# Minibinder against the gp53-like domain-containing protein of *Megamonas funiformis*

Target, the gp53-like domain-containing protein: LQENNFFRCSILPIVQWGYYAQANNTYNFPITFPNKCFNVILQYTDSANEICLAVISLSNKQFKSVCKGYNGVYRNSPIYMFSIGF

Starting minibinder, the first baseline: MTKEEKEFLRFLKFALKVLEAAQKGQKKSPLNLDSKFKLVFKKDPKLKKEVEKFFKKKFLNSKVFKKQLAIQKQNIKEMKEMIEKLEKLDN

Structure prediction before any mutation:
């Protein structure tokens, strides 16, 4: 119950995580953040150390991830995800 | 400020610290070279510096990293704005 809530919305913290089979894809979060996703932290599962794994699009509903080697070739092993928002 | 707003302020500060730490880590250590290269670099620290400099430049200039940095910068800005608003209510 939110009396005198300056934001006029739920301010309940939400932490979400997941495992995704392909590093290059667009995924929905397990639950749509009611208001905003602040960050998405990704972990590549392959032992390769010459990759760039990044979130290139983010909303309260979904994120898009890309994983490329420094030579520009897509690398597509699974990823873990951790996200924080409200 | 309500109790729920005080707790949310603490959460925002924590979330901001997590995001800033993740961004700093990505900029500082773009590569984790395996142990075989660590021995080579131990014998030739000049080579280590040149290799790290080259890959750091390549990583920081990548289109993919720049897109992520833009998303992160916007979210950091928004979190700081929310923190400022809540702190003004307390003062």
């Amino acid at each position: 119950l939110q009396e005198n809530n300056f934001f006029r919305c739920s301010i309940l913290p939400i932490v979400q995580w997941g495992y995704y089979a392909q590093a290059n894809n667009t995924y929905n979060f397990p639950i749509t953040f009611p208001n905003k996703c602040f960050n998405v932290i990704l972990q590549y599962t392959d032992s390769a150390n010459e990759i760039c794994l990044a979130v290139i699009s983010l909303s309260n509903k979904q994120f898009k991830s890309v994983c490329k080697g420094y030579n520009g070739v897509y690398r597509n092993s699974p990823i873990y995800m951790f996200s924080i928002g409200f | 400020m309500t109790k729920e707003e005080k707790e949310f302020l603490r959460f925002l500060k924590f979330a901001l610290k997590v995001l800033e730490a993740a961004q700093k880590g990505q900029k500082k250590s773009p590569l984790n070279l395996d142990s075989k290269f660590k021995l080579v670099f131990k014998k030739d620290p000049k080579l280590k510096k040149e290799v790290e400099k080259f890959f750091k430049k390549k990583f920081l200039n990548s289109k993919v990293f720049k897109k992520q940095l833009a998303i992160q910068k916007q979210n950091i800005k928004e979190m700081k704005e929310m923190i400022e608003k809540l702190e003004k209510l307390d003062n």

Every structure and every verdict on binding below was computed, not measured: each is a prediction resting on how well a modelled interface scored.

## Helices 1 and 4 along the F38 strand

The first mutant was K58L + M79L. In the baseline, the binder's K58, on helix 3, only grazed the target's Y70, while M79, on helix 4, packed against the target's F38. The mutant was inferior by the score, and the baseline stayed. L58 still grazed Y70 and L79 still packed on F38, but the binder's L31 lost Y70 and its E78 lost packing on K36. Those losses beyond the mutated sites may account for the result; the two mutations were not separated.

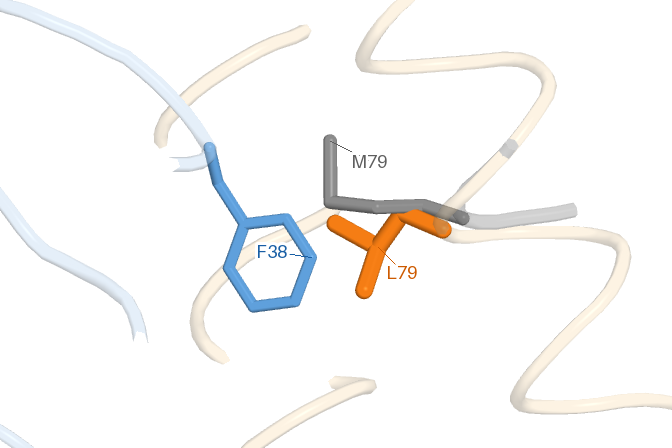
Close-up of M79L, with the old side chain in gray, the new one in orange and the target's F38 in blue. The close-ups each come from a single predicted structure, whose polar contacts are dashed; the text goes by what most predictions agree on, which may be fewer bonds.

E5A + A22L changed two helix 1 positions of the binder. E5 lay close to the target's I11 and A22 close to its I41, both with only light contact. The modelled interface deteriorated badly, and the baseline was kept. The model gave no dependable placement for either new side chain, so the contacts cannot explain the drop. A5 did remove a negative charge, and L22 added bulk where there had been little.

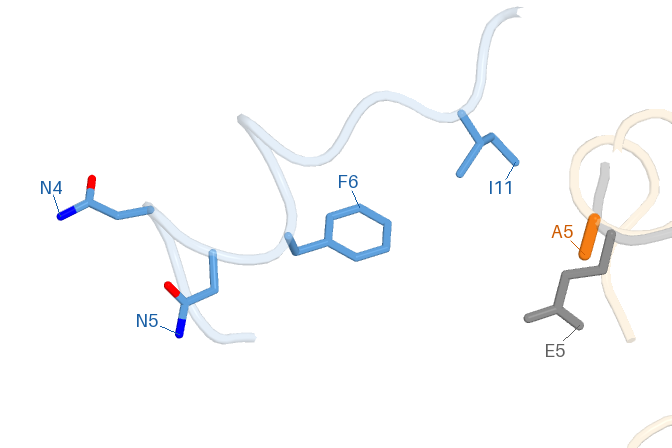
Close-up of E5A, with the target's N4, N5, F6 and I11.

F8W + L19I also fell on helix 1. The binder's F8 packed on the target's I11 and F86, and L19 packed on its N39. This mutant came out behind in the prediction, so neither mutation was carried forward. W8 kept both partners and added P13, and I19 kept N39 and added F38. D34, elsewhere in the binder, now sat near the target's E50, and two negative charges repel, which may have offset the added packing.

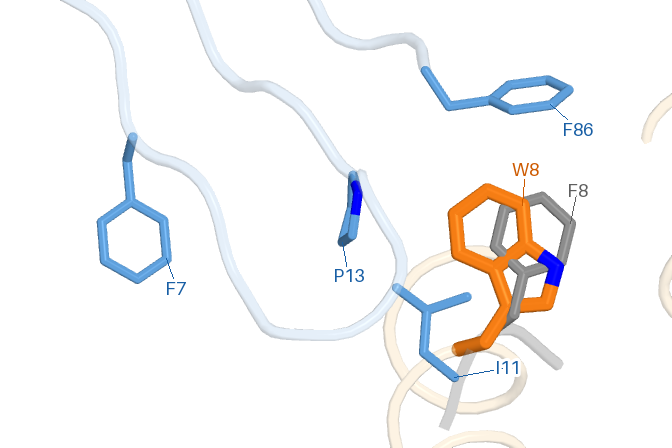
Close-up of F8W, with the target's F7, I11, P13 and F86.

## Helices 3 and 4 around C52, Y70 and F38

F55L + F59L + M82E combined two helix 3 mutations with one on helix 4. F55 brushed the target's Y70, F59 packed on C52 and Y70, and M82 packed on F38 and F86. The combination was strongly disfavored by the calculation, and the baseline stood. None of the three new residues was placed reliably. A plausible reason is that two aromatic rings were lost near Y70 while a charge was put against the greasy F38 and F86, though the shares cannot be divided.

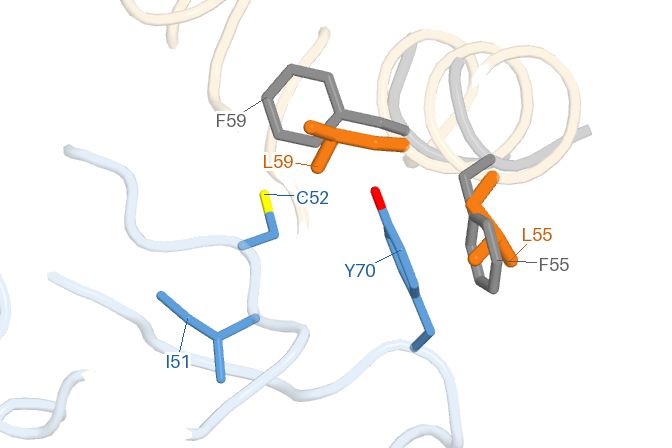
Close-up of F55L and F59L, with the target's I51, C52 and Y70.

A15S + L86R touched helix 1 and helix 4. A15 made light contact with the target's F38, N39 and I84; L86, near the end of the binder, had no steady partner. The mutant was far inferior by the score and was dropped. With no trustworthy pose for S15 or R86, the contacts leave the size of the fall unexplained. Both mutations did replace a nonpolar side chain with a polar or charged one.

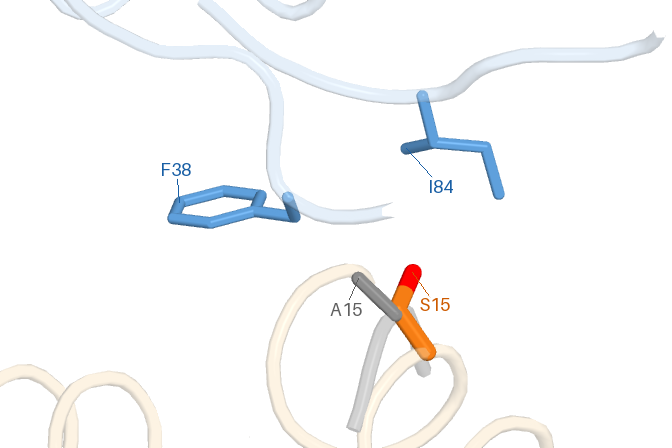
Close-up of A15S, laid onto the earlier design's pose, with the target's F38 and I84.

N75M + M82W altered two helix 4 positions. The binder's N75 hydrogen-bonded to the target's K36 and to the backbone of F38, and also packed on F38; M82 packed on F38 and F86. In the prediction the mutant fell a long way behind, leaving the baseline unchanged. Neither new side chain had a position that could be trusted. Methionine cannot make the side-chain hydrogen bonds that asparagine made, which probably contributed, but M82W was not tested apart from it.

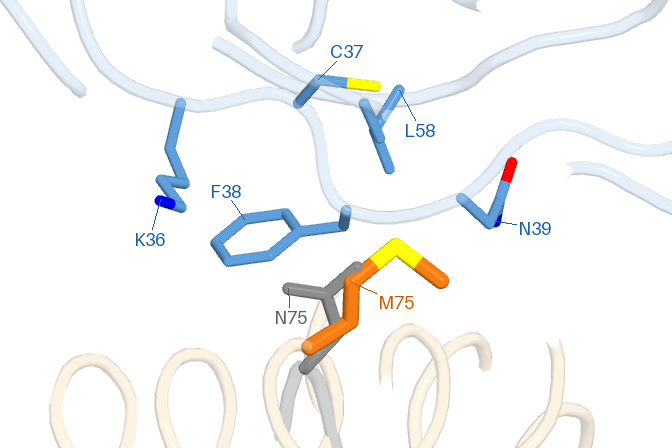
Close-up of N75M, with the target's K36, C37, F38, N39 and L58.

## The start of helix 1, the loop and the E50 edge

E7R + S29P paired a helix 1 position with one in the loop after it. Neither E7 nor S29 had a steady contact with the target. The modelled interface improved, and the mutant became the new baseline with both mutations. R7 now lay lightly against the target's I11, L12 and P13, and P29 lightly against Y70. The neighboring P30 packed on A48, and its own backbone hydrogen-bonded with the backbone of E50. These small additions fit the gain, without showing which mutation mattered more.

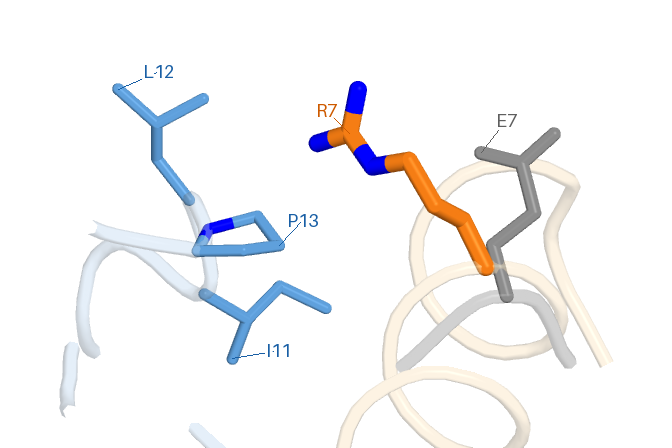
Close-up of E7R, with the target's I11, L12 and P13.

L31S + V51K + K67T covered the loop, helix 3 and helix 4. L31 packed on the target's E50 and Y70, V51 touched nothing steadily, and K67 packed on I56. The mutant came out ahead in the prediction, and all three mutations entered the baseline. S31 lost its contacts, as did P30 and A22 nearby, but K51 formed a salt bridge with E50 and T67 still packed on I56. Opposite charges at K51 and E50 are the likeliest help, although the three mutations were never separated.

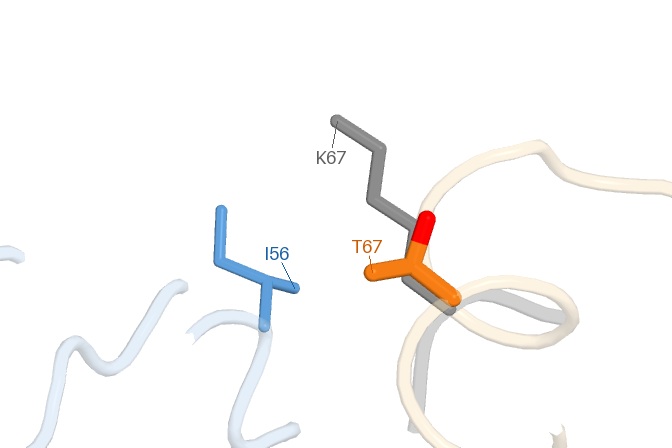
Close-up of K67T, with the target's I56.

## Helix 4 at K36 and F6, helix 1 at N39

N75M + L89V returned to helix 4. N75 still held its hydrogen bonds to the target's K36 and the backbone of F38, with packing on F38, and L89 packed on F6. The calculation disfavored the mutant, and the baseline was retained. M75 kept only the packing on F38, and V89 lost F6; the binder's E5 and R7 also let go of the target. Lost hydrogen bonds and a shorter side chain at 89 are both reasonable causes.

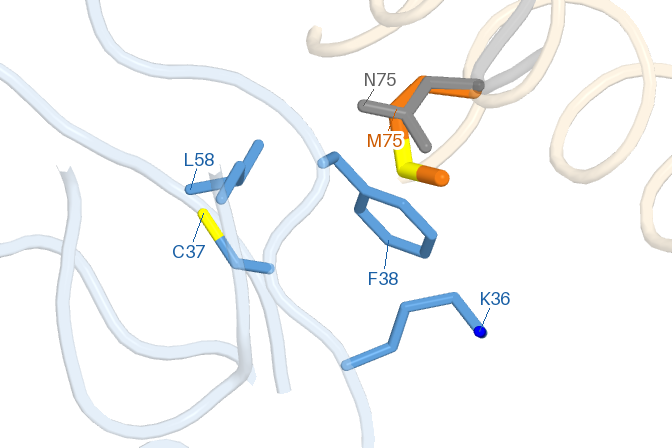
Close-up of N75M, with the target's K36, C37, F38 and L58.

A22H + M79I joined a helix 1 mutation to one on helix 4. In this baseline A22 had no steady contact, and M79 packed on the target's F38. The score was essentially level, so the baseline did not change. H22 hydrogen-bonded to N39 and packed on I41, while I79 still packed on F38. The new polar contact looked useful, yet the total did not move; a cost from I79 is possible but unproven.

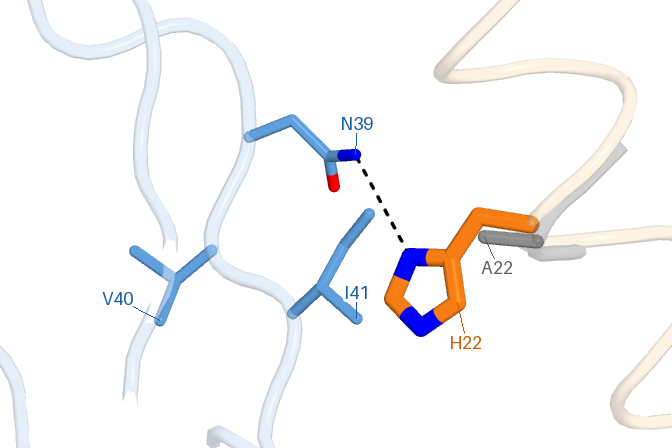
Close-up of A22H, with the target's N39, V40 and I41.

F55K + M82G changed one residue on helix 3 and one on helix 4. F55 now packed on the target's Y70, and M82 on F7, F38 and F86. By the score, this mutant was inferior by a wide margin, and it was discarded. The model could not place K55 or G82 with confidence. Glycine has no side chain with which to fill the space among three phenylalanines, a likely part of the loss, with F55K possibly adding to it.

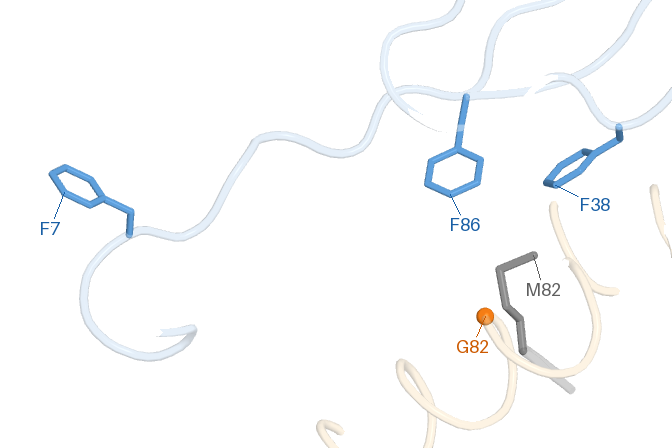
Close-up of M82G, with the target's F7, F38 and F86.

V18F + E78D + L86Y spanned helices 1 and 4. V18 sat lightly by the target's N39 and I41, E78 made a salt bridge with K36, and L86 packed on F7. The mutant was expected to hurt binding, and the baseline held. F18 packed on I41 and F82, and D78 preserved the salt bridge, but Y86 was left only grazing I11. E5 and R7 also lost their contacts. The larger ring at 18 perhaps disturbed the fit, though L86Y could equally be to blame.

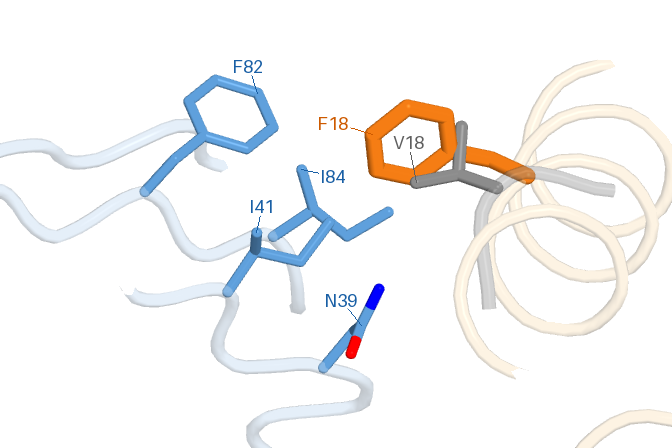
Close-up of V18F, with the target's N39, I41, F82 and I84.

## F11, H22 and M82

F11W + M82L affected two packing residues. F11, on helix 1, packed on the target's P13, I84 and G85; M82, on helix 4, packed on F7, F38 and F86. The modelled interface deteriorated sharply, and the baseline was kept. W11 lost I84, and L82 held F86 and gained F6 but gave up F7 and F38. The bulkier ring and the shifted packing at 82 may both have counted.

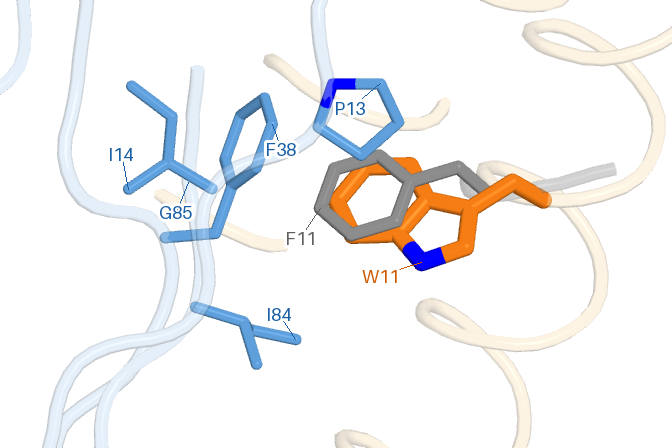
Close-up of F11W, with the target's P13, I14, F38, I84 and G85.

F11Y + L19V stayed on helix 1, where F11 had the same three partners and L19 packed on the target's N39. The prediction put this mutant level with the baseline, which was left as it was. Y11 added hydrogen bonds to the backbone of I14 and G85 and packing on F38, but lost I84; V19 kept N39. Tyrosine's hydroxyl allowed the new bonds, perhaps balanced by the lost packing.

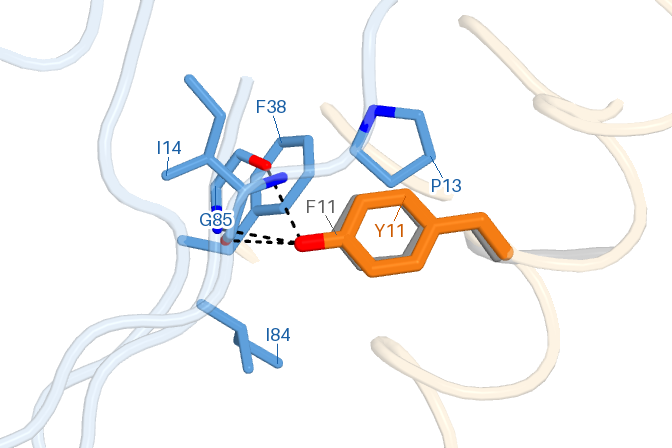
Close-up of F11Y, with the target's P13, I14, F38, I84 and G85.

A22H + G25Q changed two helix 1 residues, neither of which had a steady contact with the target. The mutant was superior by the score, and both mutations joined the baseline. H22 again hydrogen-bonded to N39 and packed on I41; Q25 still touched nothing steadily. The contacts at H22 are the visible gain. Since A22H with M79I had brought no change, G25Q may also have helped, perhaps because glycine is a flexible residue for a helix.

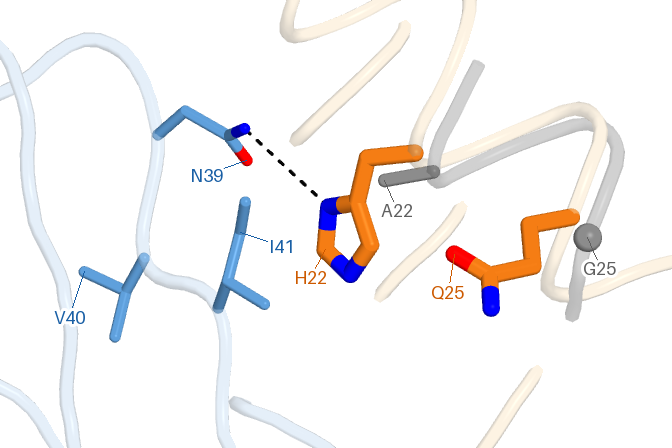
Close-up of A22H and G25Q, with the target's N39, V40 and I41.

E5A + M82L paired the start of helix 1 with helix 4. E5 lightly touched the target's F6 and I11, and M82 packed on F38 and F86. This mutant came out behind in the prediction, and the baseline remained. A5 and L82 both ended without steady contacts, and H22 lost its hydrogen bond to N39. K51 regained its salt bridge with E50, which evidently did not compensate. The emptied site at 82 is a likely cause, with E5A a possible second.

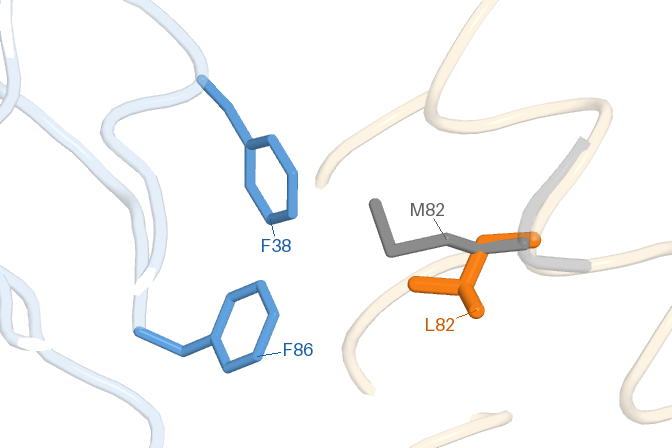
Close-up of M82L, with the target's F38 and F86.

## The Y70 edge and both ends of helix 1

F37M + F54Q changed helix 2 and helix 3. F37 had no steady contact with the target, whereas F54 packed on E50 and Y70. The calculation favored the mutant, and both mutations were adopted. M37 remained without a partner; Q54 kept Y70 but gave up E50, and K51 again formed its salt bridge with E50. Removing the ring beside E50 may have made that charge pairing easier, though F37M could have contributed within the binder.

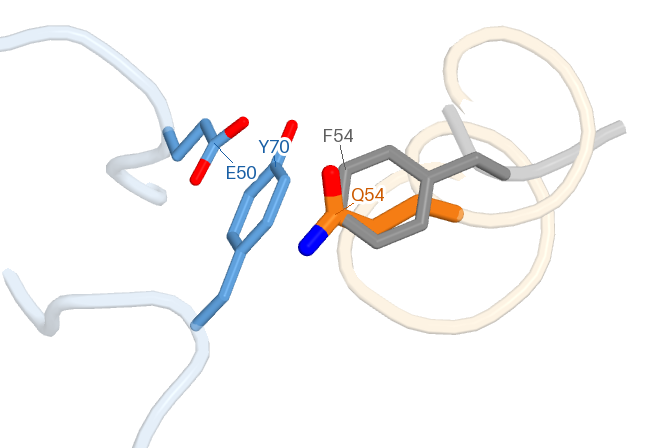
Close-up of F54Q, with the target's E50 and Y70.

L19I + K58N + V64A touched helices 1, 3 and 4. L19 packed on the target's N39, K58 on Y70 and V64 on A54. No real difference was predicted, and the baseline stayed. I19 added F38 and N58 kept Y70, while A64 only skimmed A54, I56 and V66. Thinner packing from the smaller alanine may have cancelled the gains at I19 and elsewhere.

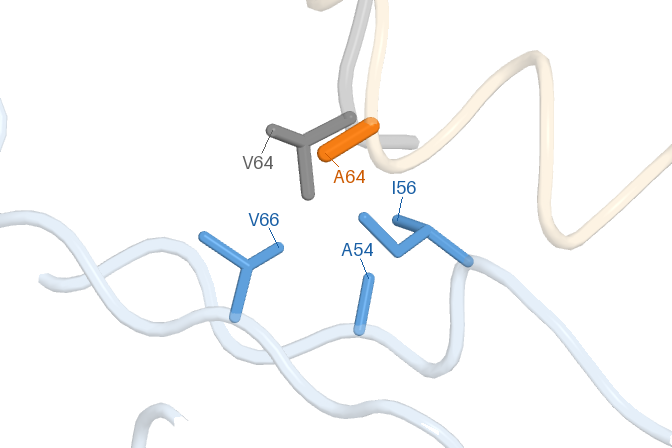
Close-up of V64A, with the target's A54, I56 and V66.

E4R + F8M + M79I combined two helix 1 mutations with one on helix 4. E4 barely reached the target's I11, F8 packed on I11 and F86, and M79 packed on F38. The mutant was inferior by the score and was not adopted. R4 grazed S10, M8 kept its partners and added P13, and I79 kept F38, but the binder's K85 and L86 both lost F6. That loss at the far end of helix 4 is the clearest clue; no single mutation can be blamed.

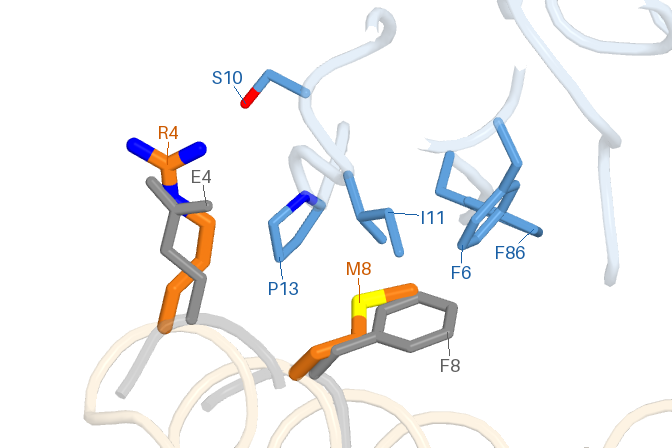
Close-up of E4R and F8M, with the target's F6, S10, I11, P13 and F86.

## The final complex

The overall best was the baseline that F37M + F54Q had produced. It carried E7R, A22H, G25Q, S29P, L31S, F37M, V51K, F54Q and K67T, and was predicted to be far superior to the starting design, with a confidently modelled interface.

Final minibinder: MTKEEKRFLRFLKFALKVLEAHQKQQKKPPSNLDSKMKLVFKKDPKLKKEKEKQFKKKFLNSKVFKTQLAIQKQNIKEMKEMIEKLEKLDN

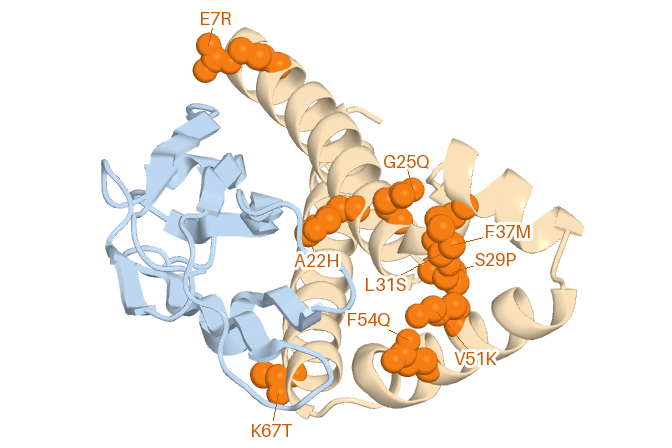
The whole final complex, with the target in pale blue, the binder in pale orange and the side chains that differ from the start as orange spheres.

## What this target wants from a binder

The predictions favor a greasy center with polar contacts around it. On helix 4, M82 packs on the target's F38 and F86, and glutamate, tryptophan, glycine and leucine there all came out behind, though always alongside other mutations. Methionine is the side chain to keep. M79 also covers F38; leucine and isoleucine held that contact but never brought a gain.

N75 is best left as asparagine, which hydrogen-bonds to K36 and the backbone of F38. Both mutants with methionine there fell behind. A negative charge at 78 suits K36, and aspartate kept the salt bridge.

On helix 1, F8 and F11 pack around I11, P13, G85 and F86. Tryptophan or methionine at 8 and tryptophan at 11 appeared only in mutants that lost; tyrosine at 11 looked tolerable. Histidine at 22 reaches N39 and I41, and was favored alongside G25Q but neutral alongside M79I.

Near E50, a lysine at 51 offers the opposite charge. Beside it, Y70 accepted glutamine at 54 and asparagine at 58. The evidence on F55 and F59 is less clear, but the mutants that replaced them fared badly, so keeping these aromatics is the safer choice.

The predictions advise against charge or missing bulk at 82, loss of the hydrogen bonds at 75, and changes to L86, where arginine and tyrosine both appeared in losing mutants. Because most mutations were tested together, these are leanings rather than rules for single positions.